Researcher: What is the target, and where does the binder sit?

Modeller: It is a bacterial addiction module toxin of the HicA family. The binder, a nanobody, is modelled across a helix end, neighbouring strands and loops. All structures and binding outcomes here are predictions, with no measurements behind them.

Researcher: The target sequence is: MSSKIPAFKYREIVKRLRKLGFVLYRQGKGSHEIWRHPDGRWTTVPNHGSKTISQRTMKSILDDIGMNGDDFRNI

The starting nanobody, numbered sequentially rather than by an antibody scheme, is: EVQLVESGGGVVQPGGSLRLSCAASGFTDDDYTMYWYRQAAGIERELIASIFGDTIKRYVDSVKGRFTISRDNSENTMYLQMNSLRAEDTGLYYCARINLDDDDIIPEGDDYNFYWGQGTLVTVSS

Predicted starting complex, target first:
């Protein structure tokens, strides 16, 4: 069964990405940031401040980093 | 003071085993990923394994099934069990953790800002 997609804001996402070993690689277009891991994975995270990231975007981030929503939420 | 200290390197025959240790001290935040890298003579350091917590483990293909990364948080120590060693595994082995005290890190390629240990030498030779 697929886990539920968490409803997170920018800060909650990047805090977890940093714990997993991702670092901010570069600013992208608009509010988008590219985050990279030393093992070659990468993802794009929009910085919408205090707004919750859409479930579609959150799922894309989870797919990019190879992690389900329950595991990511529990970081 | 942040410190990473590797140990357990040595000389071993092909097919043999070694267990490396990385003692970490001075970190206040235990919930971050730690890494093993290796460096053969004349080439850049390469990532070989990573661990977050005690369960989220990743390996490069060349070591998968032969090497096992693990962590003992009560001893603040990370391990690398190396089995079925080959001549191409020879090199200097480093443990590492990303330095999060530098707010300006924008890595280019593999230029990440890490805390590094001193390295422990593994020689696989007949």

Call the best design so far the template. Where does Tyr35Gln/Ile98Leu, in CDR1 and CDR3, land relative to it?

Modeller: Far below it, by prediction. Tyr35 hydrogen-bonds to target His37 and packs against His37 and Pro38, while the binder's Ile98 meets target Gly21, Val23 and Pro38. The variant has no reliable pose, and neither mutation can be singled out.

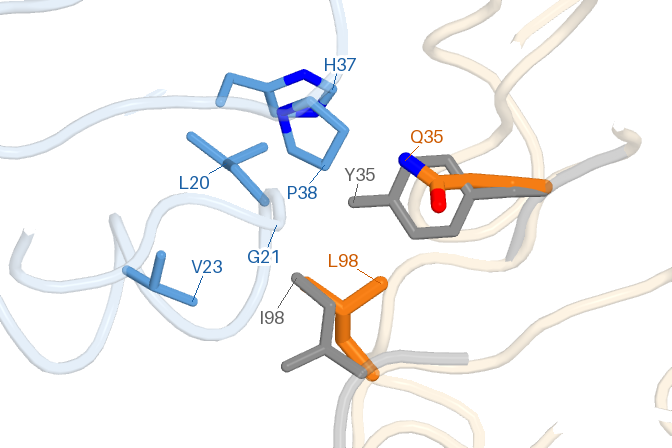
Tyr35Gln/Ile98Leu overlaid on the template pose, with old side chains gray, new ones orange and target residues, including His37 and Pro38, blue. In every panel, a dashed line is a polar contact in that particular model; only those that persist from model to model count as bonds in the text.

Researcher: Is Tyr35Gln/Tyr112Asp expected to enhance or reduce affinity?

Modeller: It is expected to reduce it greatly. CDR3's Tyr112 rests against target Val23 and Pro38 and hydrogen-bonds to the His37 backbone. The new contacts are uncertain, but replacing two rings with smaller polar groups plausibly uncovers this patch.

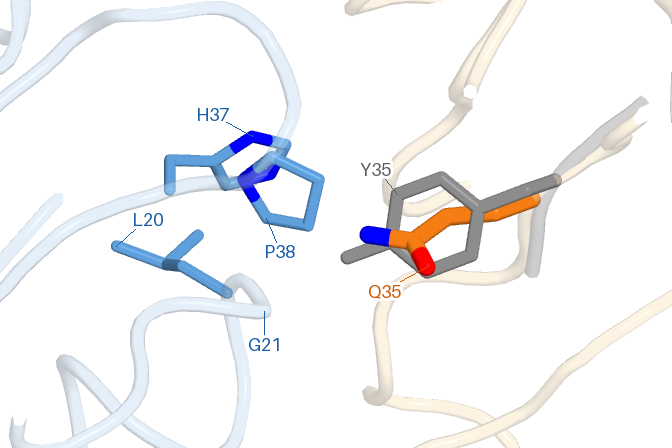
Tyr35Gln near target His37 and Pro38.

Researcher: True or false: Ile56Phe/Gly109Tyr would boost affinity.

Modeller: False; predicted affinity falls steeply. CDR2's Ile56 contacts target Met67, while CDR3's Gly109 has no steady partner. Either ring might be too bulky, but the variant cannot be placed confidently.

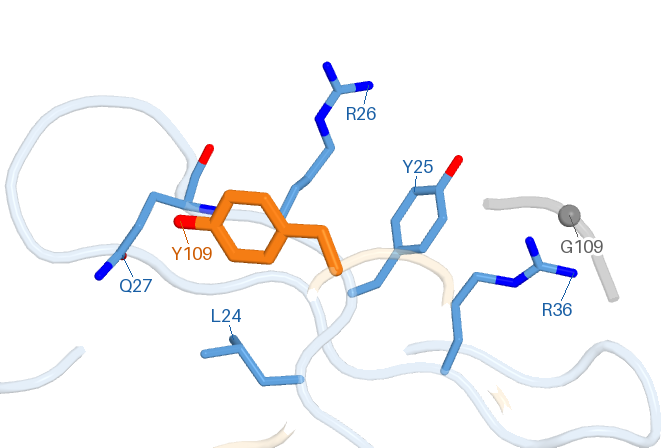
Gly109Tyr overlaid on the template pose near target Tyr25 and Arg36.

Researcher: What would you expect Ile56Leu alone to do to binding?

Modeller: Probably weaken it greatly. Leucine is hydrophobic like isoleucine but branches differently, so the fit against target Met67 may depend on shape. No dependable pose confirms that.

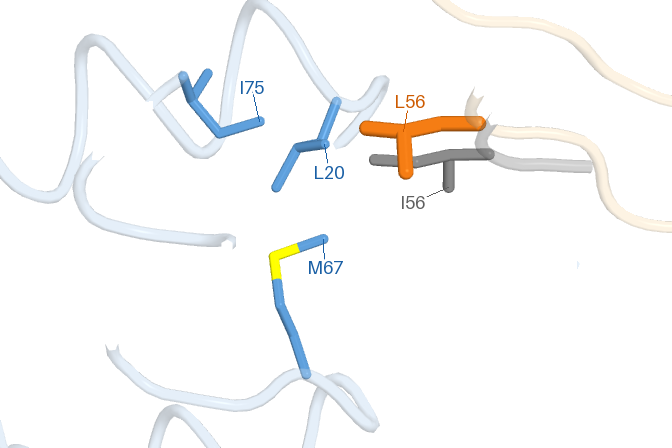
Ile56Leu near target Leu20, Met67 and Ile75.

Researcher: Where does Thr33Gly/Gly109Glu land?

Modeller: Far below the template in the prediction, with its placement unresolved. CDR1's Thr33 hydrogen-bonds to the backbone of target Lys19 and Leu20, and also makes a backbone-to-backbone bond with Lys19. Glycine removes the hydroxyl and may loosen the loop, though the binder's Glu109 could also contribute.

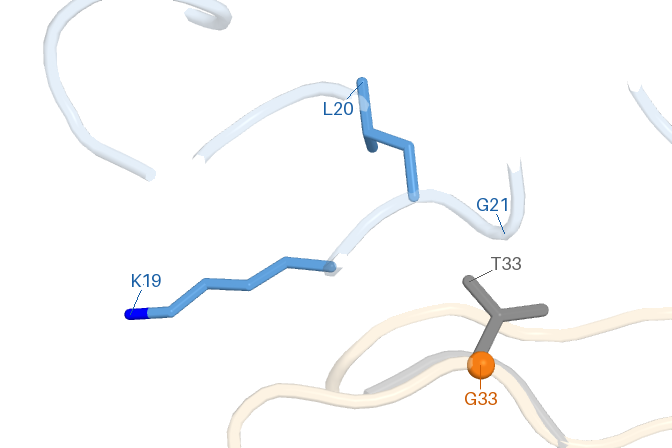
Thr33Gly overlaid on the template pose near target Lys19 and Leu20.

Researcher: Should Ile98Leu/Tyr112Trp enhance or reduce affinity?

Modeller: It is expected to enhance it greatly, and becomes the template. Trp112 loses tyrosine's hydrogen bond but keeps target Val23 and Pro38 and adds packing against Arg36 and His37. Leu98 keeps target Gly21 and Pro38 while leaving Val23. The broader ring may cover this surface better, although the mutations are not separated.

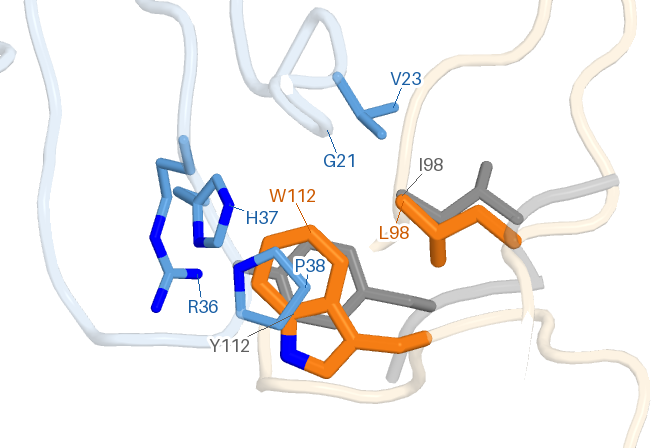
Ile98Leu/Tyr112Trp near target Val23, Arg36, His37 and Pro38.

Researcher: True or false: Ile56Asn/Phe114Val would raise affinity.

Modeller: False; modelled affinity drops sharply, and no clear pose emerges. Asparagine puts a polar group where isoleucine meets target Met67, and valine removes the CDR3 ring lying against target Pro38. Either could cost hydrophobic packing.

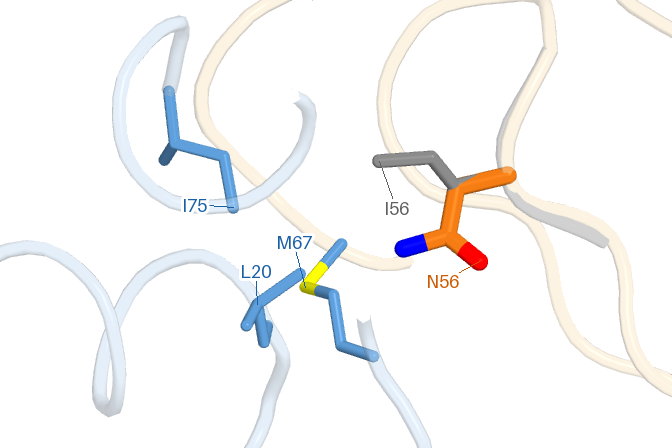
Ile56Asn overlaid on the template pose near target Met67 and Ile75.

Researcher: What do you expect from Phe52Tyr, in CDR2?

Modeller: Stronger predicted binding, so it joins the template. Both rings lie against target Lys19, Leu20 and Ile75, so the contacts do not explain the hydroxyl's benefit.

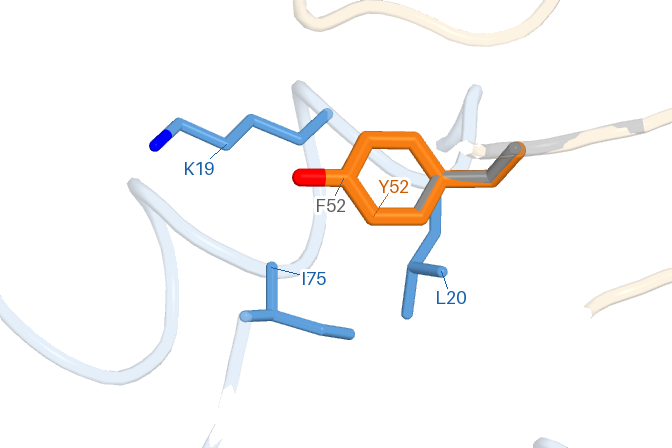
Phe52Tyr near target Lys19, Leu20 and Ile75.

Researcher: Where does Ile105Val, in CDR3, land?

Modeller: On par by prediction, so the template stays. Both side chains only graze target Leu24, which may be why losing a carbon matters little.

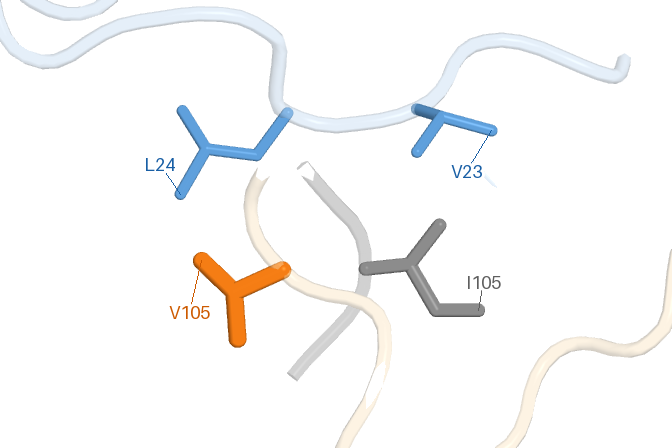
Ile105Val near target Val23 and Leu24.

Researcher: Is neighbouring Ile106Val enhancing or reducing?

Modeller: It is expected to be neither, and is not kept. Isoleucine brushes target Leu24 and Tyr25, while valine settles against Tyr25 with no evident advantage.

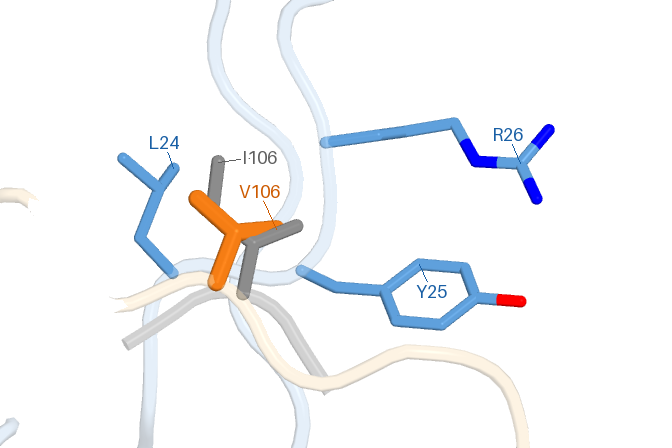
Ile106Val near target Leu24 and Tyr25.

Researcher: True or false: Tyr32Asp/Tyr52Thr would boost affinity.

Modeller: False; computed affinity goes down. CDR1's Tyr32 lies against target Arg18 and Lys19, whereas aspartate hardly reaches Lys19. Thr52 retains only target Leu20, and the binder's Ile56 loses target Met67. Lost ring packing seems to outweigh any attraction between aspartate and the basic side chains.

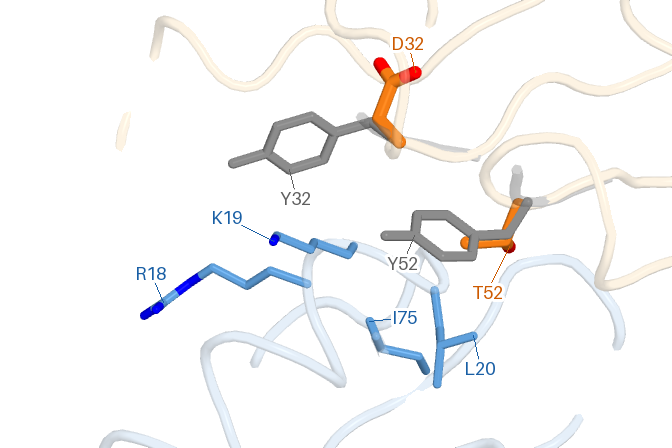
Tyr32Asp/Tyr52Thr near target Arg18, Lys19, Leu20 and Ile75.

Researcher: What would Asp103Glu/Pro107Leu, both in CDR3, do to binding?

Modeller: It is predicted to strengthen it, and both mutations carry forward. Asp103 has no stable contact, while Glu103 packs against target Arg18 and hydrogen-bonds to it through its own backbone. Pro107 only skims target Tyr25 and Arg36; leucine packs against both and Val23, and forms a backbone-to-backbone hydrogen bond with target Leu24. The binder's Ile106 also gains packing on Leu24. Replacing proline frees a backbone NH, which may help the loop pair with this strand, though either mutation could drive the gain.

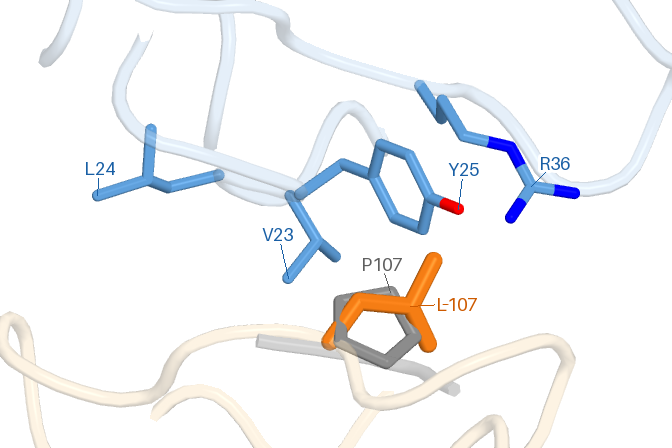
Pro107Leu near target Val23, Leu24, Tyr25 and Arg36.

Researcher: Where does Thr33Arg land against this template?

Modeller: Far below it, as modelled, and without a trustworthy pose. Threonine now nestles against target Leu20 besides bonding to the target backbone. Arginine is probably too long for that close approach.

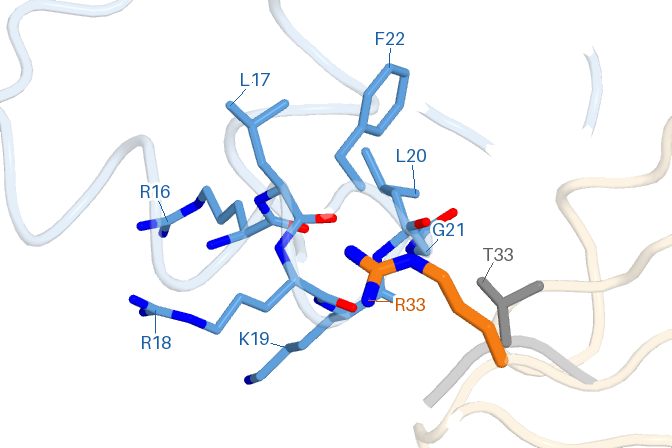
Thr33Arg overlaid on the template pose near target Lys19, Leu20 and Gly21.

Researcher: Would Asp31His/Thr33Trp enhance or reduce affinity?

Modeller: A large reduction is expected. Histidine removes the charge behind Asp31's salt bridge from CDR1 to target Lys19, and tryptophan replaces threonine's small hydrogen-bonding side chain. Both could hurt, but the resulting interface is uncertain.

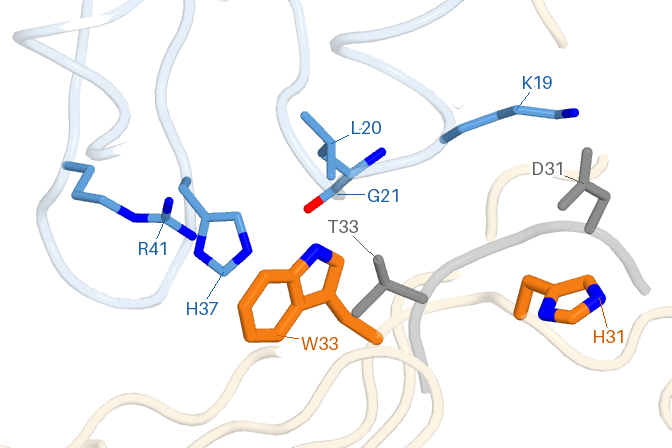
Asp31His/Thr33Trp near target Lys19, Leu20 and His37.

Researcher: True or false: Tyr52Phe/Leu107Val would improve affinity.

Modeller: False; predicted affinity falls. Phe52 keeps tyrosine's contacts. Val107 keeps target Val23 and the Leu24 backbone bond but loses Tyr25 and Arg36. Shorter reach may matter, but the reversion at 52 also undoes an earlier gain.

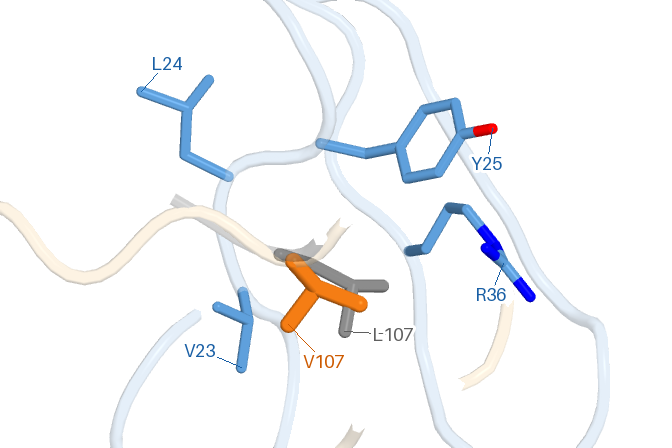
Leu107Val near target Val23, Leu24, Tyr25 and Arg36.

Researcher: What would you expect Tyr52Leu/Phe114Tyr to do to binding?

Modeller: Probably weaken it greatly. Leucine removes the ring against target Lys19, Leu20 and Ile75, while tyrosine adds a hydroxyl to the ring against target Pro38. With no convincing pose, the cause remains open.

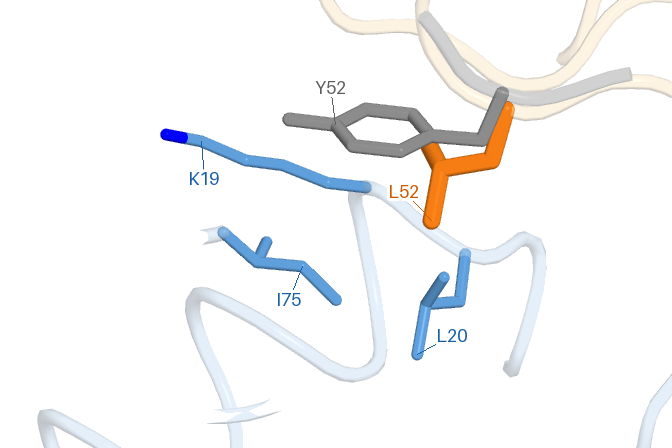
Tyr52Leu overlaid on the template pose near target Lys19, Leu20 and Ile75.

Researcher: Where does Ile106Val land on the current template?

Modeller: On par in the prediction, so isoleucine stays. Both residues pack against target Leu24, suggesting that the extra carbon adds little.

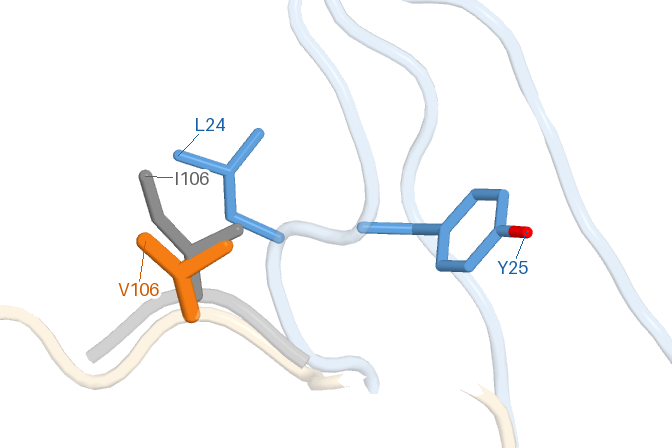
Ile106Val beside target Leu24 and Tyr25.

Researcher: Which design is best overall?

Modeller: The one carrying Phe52Tyr/Ile98Leu/Asp103Glu/Pro107Leu/Tyr112Trp. It is predicted to bind far better than the start, with a confidently modelled interface.

Its sequence is: EVQLVESGGGVVQPGGSLRLSCAASGFTDDDYTMYWYRQAAGIERELIASIYGDTIKRYVDSVKGRFTISRDNSENTMYLQMNSLRAEDTGLYYCARLNLDDEDIILEGDDWNFYWGQGTLVTVSS

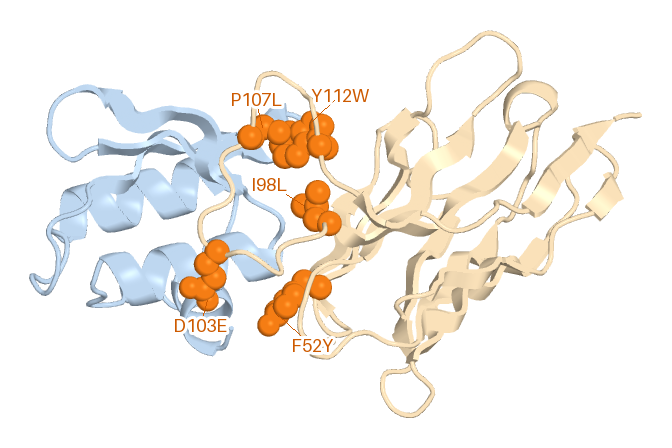
The final complex, with the target pale blue, the binder pale orange and side chains that differ from the start as orange spheres.

Researcher: What does this target want from a binder?

Modeller: At the target's helix end, Arg18 to Leu20, the predictions favor aromatic packing from binder Tyr32 and Tyr52, a salt bridge from Asp31, and a small hydrogen-bonding Thr33. Nearby, they favor isoleucine at binder position 56 against target Met67 and Ile75.

Around target His37 and Pro38, they favor rings: binder Tyr35, Trp112 and Phe114, with Leu98 against target Gly21. Along the target's Val23 to Tyr25 strand, they favor binder Leu107, which offers both hydrophobic reach and backbone pairing, accompanied by Glu103 at target Arg18. Binder Arg58 and Asp110 form salt bridges with target Asp39 and Arg36 respectively, though no variant tests them.

Valine is tolerated at binder positions 105 and 106. The predictions argue against replacing Thr33 or Ile56, or trading interface rings for smaller side chains, though much of that evidence comes from paired mutations.